Side-chain replacements in a minibinder against a helix-turn-helix regulator

The target is a helix-turn-helix transcriptional regulator from Hyphomicrobiales, and the sequence used here may be just one domain of the protein. The site is a mostly helical, arginine-rich surface that also takes in a short loop and several glutamates.

Target sequence: MNIREIFALNLRTMRNAKGLSQEELAHRADVHRTYVSSLERCVYSPTIDMVDSIAKILGVEAFELLVSKRLSSTRKAVKPNSEPSSDL

Starting binder, 92 residues: SLRAIYDAQDRAYEFIYGLMRQDLSAEESKERVAAMIGEYLGEERYAEMARRELRKVRPRTREELHRELNRVMDLVFDQAIDEEEEAEAAAQ

This is the structural model for those sequences.
């Protein structure tokens, strides 16, 4: 995945996790909904300032929007939340 | 295809905008949006997903109804996009 695709996937995933529609995110970022749609479709490349603004709305660090989830998953072979009551 | 799902999402926003200008009850609006979602995505299970989410929605104003209809529509479309991406990745 290229960096636009990584950003688009993370944007949509994190926006959905926050329960925000494209329109609601766009409102908070002071842009049109079609701009958010274009980011998620990989039509536009956001500025660094736009990435930072979106990250603040989503409650994450800006770098988190630019990190591939698939690339980073290999570093988490062991989670700190080992299941204390694994009943099987 | 992903392009088709994204194009349908844009049409879904237009549908909801037009619907909100009609004199409909909140319950009729919910059902029409759920039906549209299933029709645009081509599978009834998406309409059922939308109905389930919309059952939780008790709007006090038309502005709140509009916001919640958009939210549930995007939630269901995001699921369809995730599934299409997984299917395309698996086909590589």
């Amino acid at each position: 995945m290229n960096i636009r695709e990584i950003f688009a996937l993370n944007l949509r995933t994190m926006r959905n996790a926050k329960g925000l529609s494209q329109e609601e995110l766009a409102h908070r970022a002071d842009v049109h909904r079609t701009y958010v749609s274009s980011l998620e479709r990989c039509v536009y490349s956001p500025t660094i300032d736009m990435v930072d603004s979106i990250a603040k709305i989503l409650g994450v660090e800006a770098f988190e929007l630019l990190v591939s989830k698939r690339l980073s998953s290999t570093r988490k072979a062991v989670k700190p939340n080992s299941e204390p009551s694994s009943d099987l | 295809s992903l392009r088709a799902i994204y194009d349908a999402q844009d049409r879904a926003y237009e549908f909801i905008y037009g619907l909100m200008r009609q004199d409909l009850s909140a319950e009729e609006s919910k059902e029409r949006v759920a039906a549209m979602i299933g029709e645009y995505l081509g599978e009834e299970r998406y309409a059922e997903m939308a109905r389930r989410e919309l059952r939780k929605v008790r709007p006090r104003t038309r502005e709140e109804l509009h916001r919640e209809l958009n939210r549930v529509m995007d939630l269901v479309f995001d699921q369809a996009i995730d599934e299409e991406e997984e299917a395309e990745a698996a086909a590589q």

All structures and outcomes here are computed, so any effect on binding is a prediction and has not been measured.

The starting binder uses helices 1 and 4. On helix 1, Tyr6 lies against the target's Glu40 and Arg41, Asp7 pairs with Arg41, Asp10 with Arg33 and Arg41, and Tyr13 packs on Arg33. On helix 4, Asn70, Arg71 and Asp74 meet the target's Gly19–Ser21 loop and its neighbours, while Asp78, Ile81, Asp82 and Glu85 surround the target's Arg12. Each mutant is made from the running best and compared with it, beginning with this design.

Asn70Ile is predicted to bind worse. The binder's Asn70 hydrogen-bonds to the target's Glu23, which an isoleucine side chain cannot do. Losing that bond may matter in this setting, but the mutant has no reliable placement on the target, so its contacts are unknown.

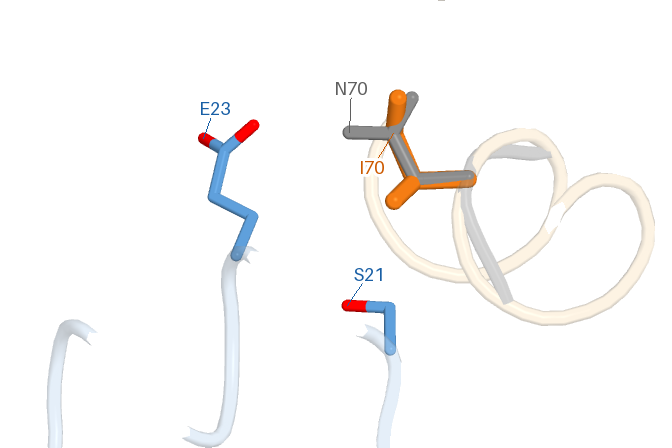
Asn70Ile overlaid on the earlier design's pose near target Ser21 and Glu23, with the old side chain gray, the new one orange and target residues blue. The close-ups each come from a single predicted structure, whose polar contacts are dashed; the discussion ignores those that don't recur across predictions.

Asp74Gln is also expected to be a weaker binder. Asp74 forms a salt bridge with the target's Arg15, rests on Ser21 and hydrogen-bonds to the backbone of Gln22. Glutamine is neutral and longer, and the mutant's binding mode is uncertain. A short carboxylate plausibly suits this spot, where it can accept a bond from the backbone at close range.

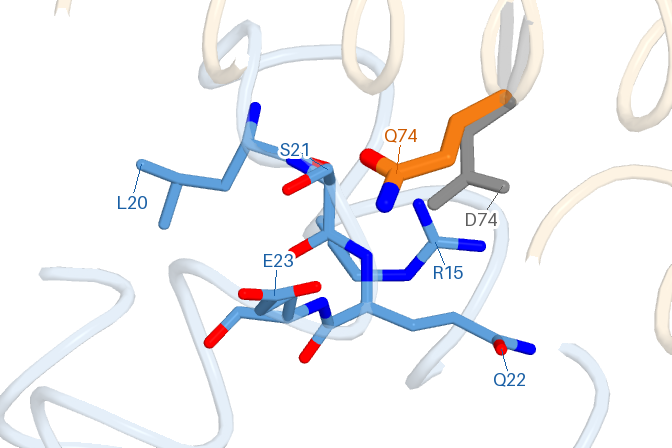
Asp74Gln overlaid on the earlier pose, with target Arg15 and Leu20 through Glu23.

With Tyr6Gln/Asn70Ile, the prediction is worse binding. The binder's Tyr6 packs against the target's Glu40 and Arg41 and hydrogen-bonds to the Glu40 backbone. Glutamine offers no comparable flat surface, and the Asn70 bond is removed too. No dependable pose emerges, and since Asn70Ile already loses alone, the cost of Tyr6Gln is unclear.

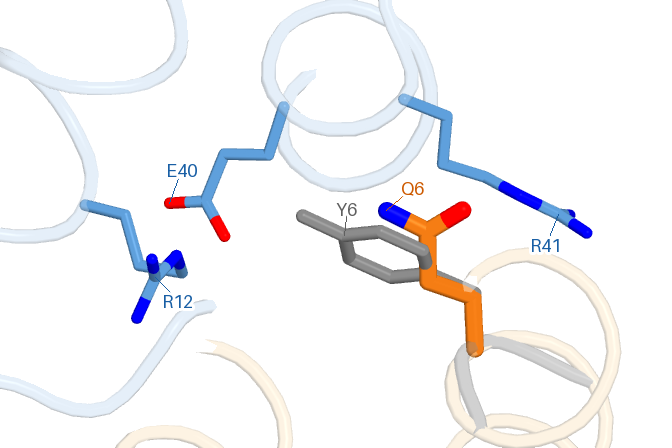
Tyr6Gln on the earlier pose, with target Arg12, Glu40 and Arg41.

His66Arg is predicted to bind worse. His66, on binder helix 4, has no consistent contact with the target, and the arginine mutant cannot be placed with confidence. The contacts do not explain this result.

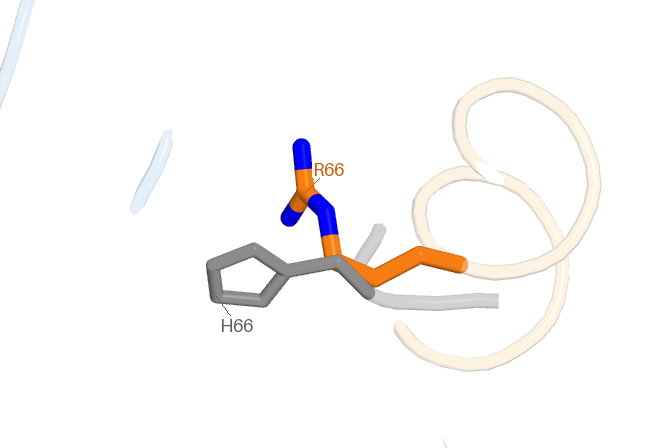
His66Arg, with no target residue near enough to be drawn.

Arg71Asn/Asp82Gln is expected to give a weaker binder. The binder's Arg71 lies against the target's Gly19, and Asp82 forms a salt bridge with Arg12. The replacements shorten one side chain and neutralize both, leaving the pose unresolved. Either could be responsible.

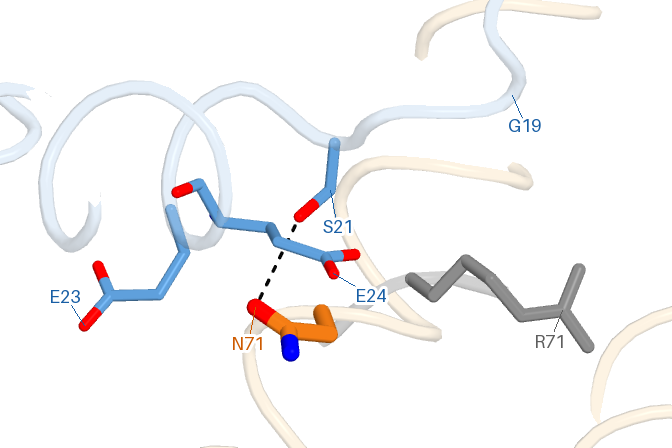
Arg71Asn beside target Gly19, Ser21, Glu23 and Glu24.

For Asp10His, predicted binding is worse. Asp10 pairs with the target's Arg33 and Arg41, linking separate parts of the site. Histidine is bulkier and lacks the negative charge, so the loss of those salt bridges is a likely reason, although the mutant gives no trustworthy complex to inspect.

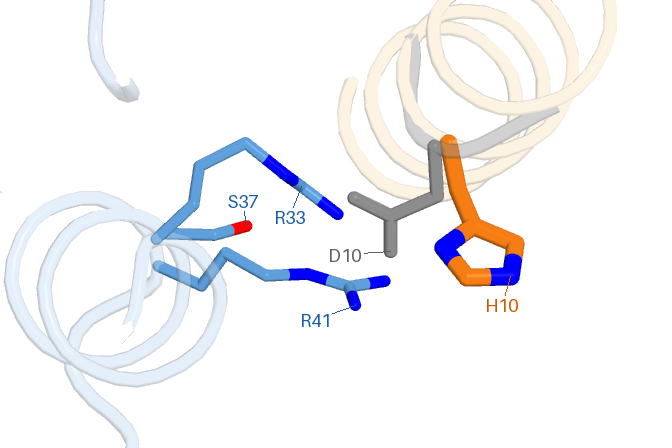
Asp10His on the earlier pose, with target Arg33, Ser37 and Arg41.

Asp7Glu/Asp74Glu is predicted to bind worse. Asp7 pairs with the target's Arg41, while Asp74 engages Arg15, Ser21 and Gln22. Both replacements keep the charge and add a methylene, yet the docking is uncertain. This suggests that reach matters as well as charge at one or both positions.

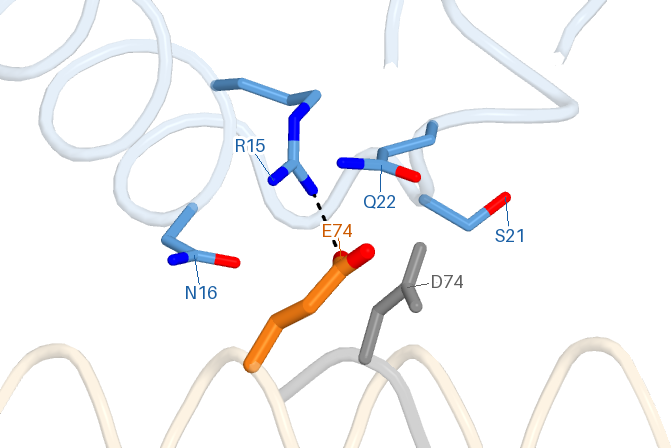
Asp74Glu with target Arg15, Asn16, Ser21 and Gln22.

A weaker binder is expected from Gln9Ser. The binder's Gln9 only grazes the target's Gln22, and the serine mutant has no well-defined pose. So slight a contact offers little explanation for the loss.

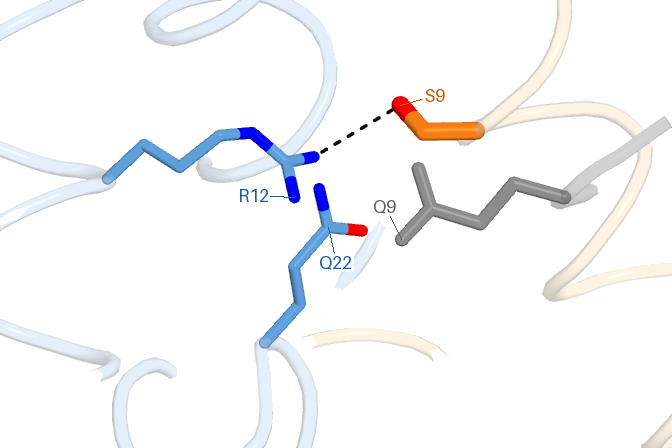
Gln9Ser near target Arg12 and Gln22.

Arg71Gln is predicted to bind worse. Arg71 packs against the target's Gly19, where the absence of a side chain leaves the loop backbone exposed. Glutamine may be too short to cover it, which would also fit the earlier asparagine mutant. The loss of charge could matter too, and no firm pose is available to decide.

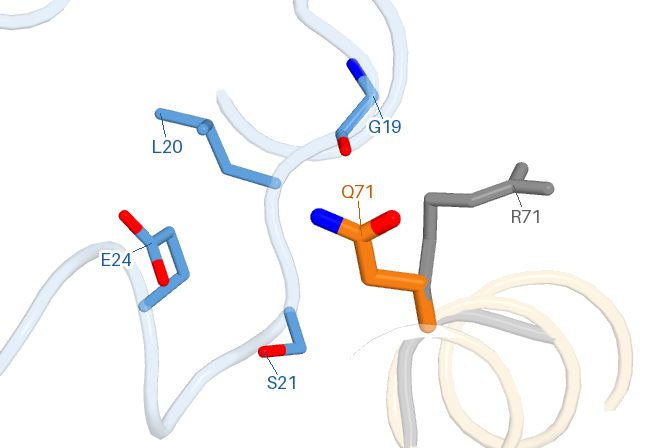
Arg71Gln on the earlier pose, with target Gly19, Leu20, Ser21 and Glu24.

Arg3Gln/Asp82Leu is predicted to bind far better, and it becomes the running best. Binder position 3 only brushes the target's Arg41 both before and after. Leu82 gives up the aspartate's salt bridge with Arg12 and makes no steady contact of its own in this model. Elsewhere, the binder's Tyr6 gains a backbone hydrogen bond to Arg41, and Tyr13 now packs on the target's Glu23 and bonds to its backbone. Tyr6 stops packing on Glu40, while Asp78 loses its backbone bond to Arg12 and its packing on Asn16.

These contacts do not readily explain so large a gain. Removing the binder's Arg3 might ease repulsion near the target's Arg41, and leucine favors a helix more than aspartate does, but neither replacement is tested alone.

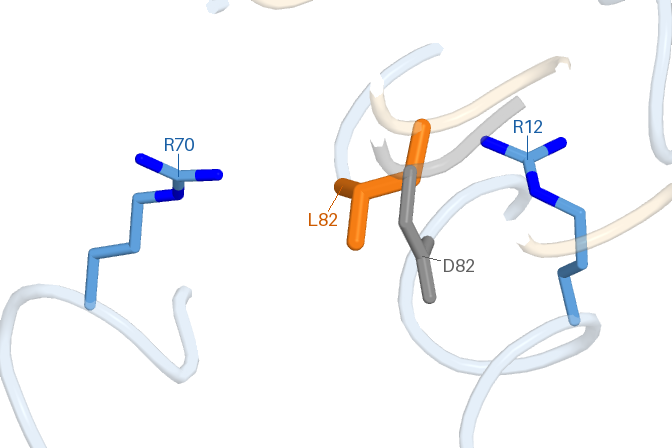
Asp82Leu with the target's Arg12 and Arg70.

Gln9His/Asp74Tyr is expected to be a far weaker binder. Gln9 is in marginal contact with the target's Gln22, whereas Asp74 has its salt bridge to Arg15 and its close fit at Ser21 and Gln22. A tyrosine ring could easily crowd that spot. The mutant's placement is unreliable, however, and His9 may share the blame.

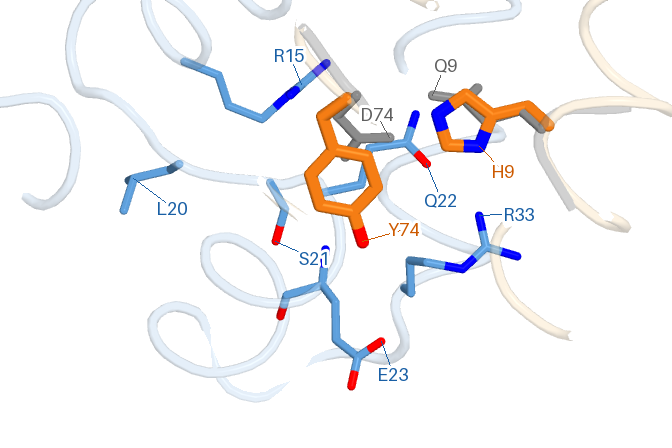
Asp74Tyr and Gln9His on the earlier pose, with target Arg15, Leu20 through Glu23, and Arg33.

Predicted binding is far worse for Tyr13Asp. The binder's Tyr13 packs on the target's Glu23 and Arg33 and hydrogen-bonds to the backbone of Gln22 and Glu23. Aspartate has neither the ring nor the reach, and it would bring a negative charge toward Glu23. Although no credible pose remains, this single replacement is good evidence that the tyrosine is an anchor.

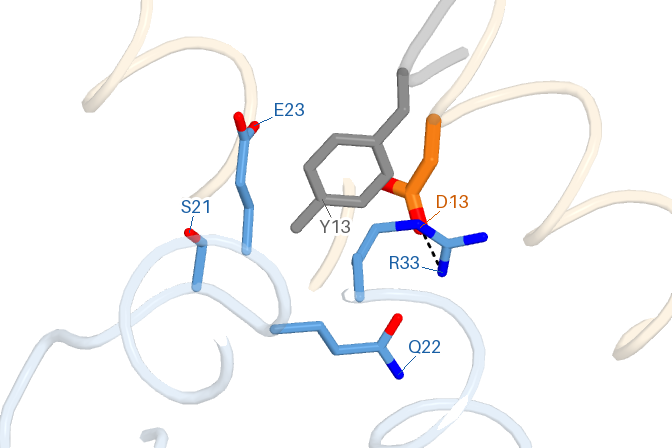
Tyr13Asp with target Ser21, Gln22, Glu23 and Arg33.

Ala50Gly/Glu85Met is predicted to bind better and takes over as the running best. Position 50, on binder helix 3, makes no lasting target contact as either residue. Glu85 forms a salt bridge with the target's Arg12, whereas Met85 just reaches Leu9. The binder's Asp78 gains salt bridging to Arg12, and Tyr6 loses its bond to the Glu40 backbone. Perhaps Arg12 is served well enough by Asp78 to make another acid unnecessary, though a contribution from Gly50 cannot be excluded.

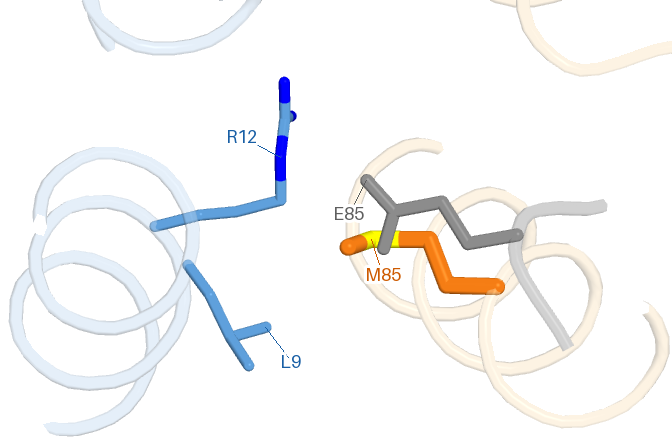
Glu85Met beside target Leu9 and Arg12.

Gln9Asp/Leu82Thr is expected to bind far worse. In the running best, Leu82 now packs on the target's Arg12 and Thr13, and Gln9 lightly contacts Arg12 and Gln22. Threonine would supply less nonpolar surface, and both new residues are poorer helix formers than those they replace. With an uncertain pose and paired replacements, the cause stays open.

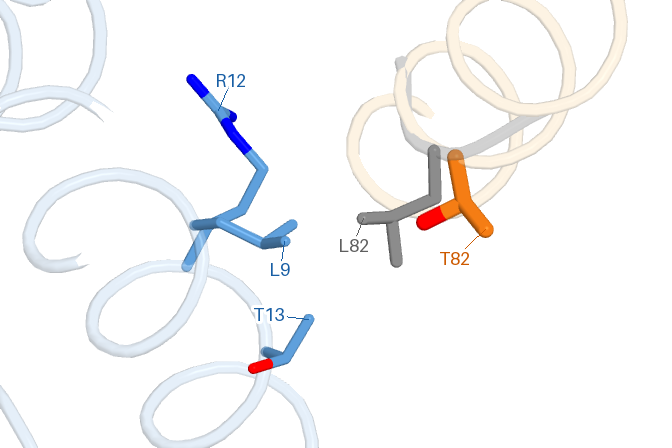
Leu82Thr on the earlier pose, with target Leu9, Arg12 and Thr13.

A far weaker binder is also predicted for Asp74His/Ile81Lys. At this stage Asp74 no longer pairs with the target's Arg15, but it still rests on Ser21 and bonds to the Gln22 backbone. Ile81 packs against Arg12. Histidine may fit poorly beside the loop, and lysine would put a positive charge next to an arginine. Both are plausible liabilities, and the mutant yields no convincing complex.

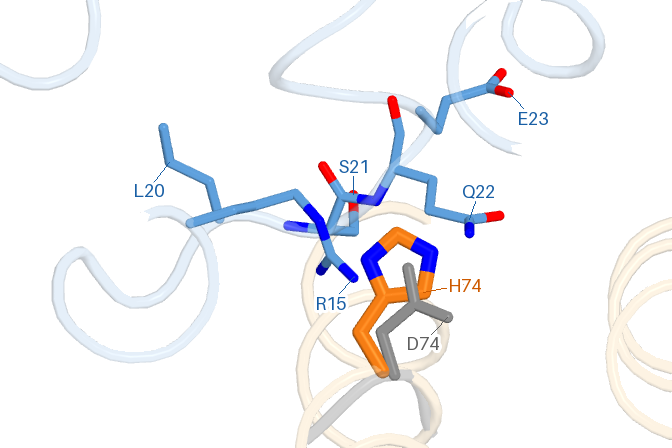
Asp74His on the earlier pose, with target Arg15 and Leu20 through Glu23.

Asn70Ile, made on the current running best, is predicted to bind better and is kept. Here Asn70 only skims the target's Ser21 and Glu23, so there is no hydrogen bond to lose. Ile70 packs on Glu23, and the binder's Tyr17 gains both packing and a hydrogen bond with that glutamate. The same replacement loses in the starting design, probably because the asparagine has a job there that it no longer has here. A replacement's value can depend on the rest of the interface.

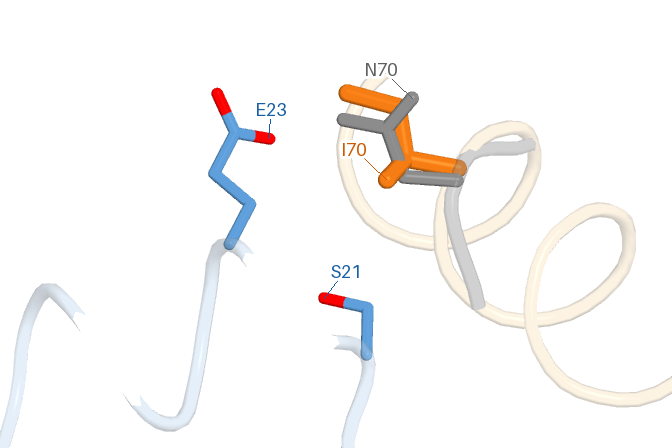
Asn70Ile beside target Ser21 and Glu23.

The overall best design is therefore Arg3Gln/Ala50Gly/Asn70Ile/Asp82Leu/Glu85Met. It is predicted to bind far better than the start, and its interface is modelled with confidence.

Final sequence: SLQAIYDAQDRAYEFIYGLMRQDLSAEESKERVAAMIGEYLGEERYAEMGRRELRKVRPRTREELHRELIRVMDLVFDQAILEEMEAEAAAQ

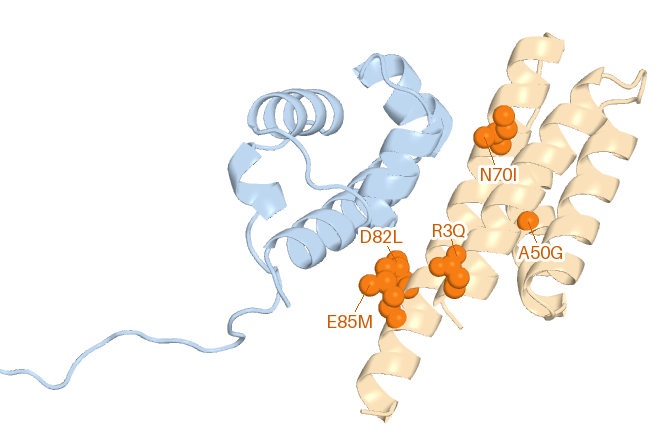
The whole final complex, with the target pale blue, the binder pale orange and side chains that differ from the start shown as orange spheres.

On binder helix 1, the predictions favor an acid at position 10 to pair with the target's Arg33 and Arg41, and a tyrosine at 13 to pack on Glu23 and Arg33 and reach the backbone. In the final model, Tyr6 and Gln9 also engage the target's Arg41, and Tyr17 holds Glu23.

On helix 4, they favor a short aspartate at 74 against the target's Ser21 and Gln22, a long arginine at 71 over Gly19, and isoleucine at 70 once the polar bond to Glu23 is gone. The binder's Leu75 covers Asn16 and Gly19. Asp78, though never varied and close to the like-charged Glu40, supplies the salt bridges to Arg12 and Arg15. Beyond it, the better designs have nonpolar side chains, with Ile81 and Leu82 packing on Arg12 and methionine at 85, although the evidence there comes from paired replacements.

The predictions argue against enlarging the binder's Asp74, removing the charge at 10 or the ring at 13, and shortening Gln9 or Arg71. A positive charge at 81 is suspect as well. Overall, they favor a few well-placed acids for the target's arginines, with aromatic and aliphatic packing around them.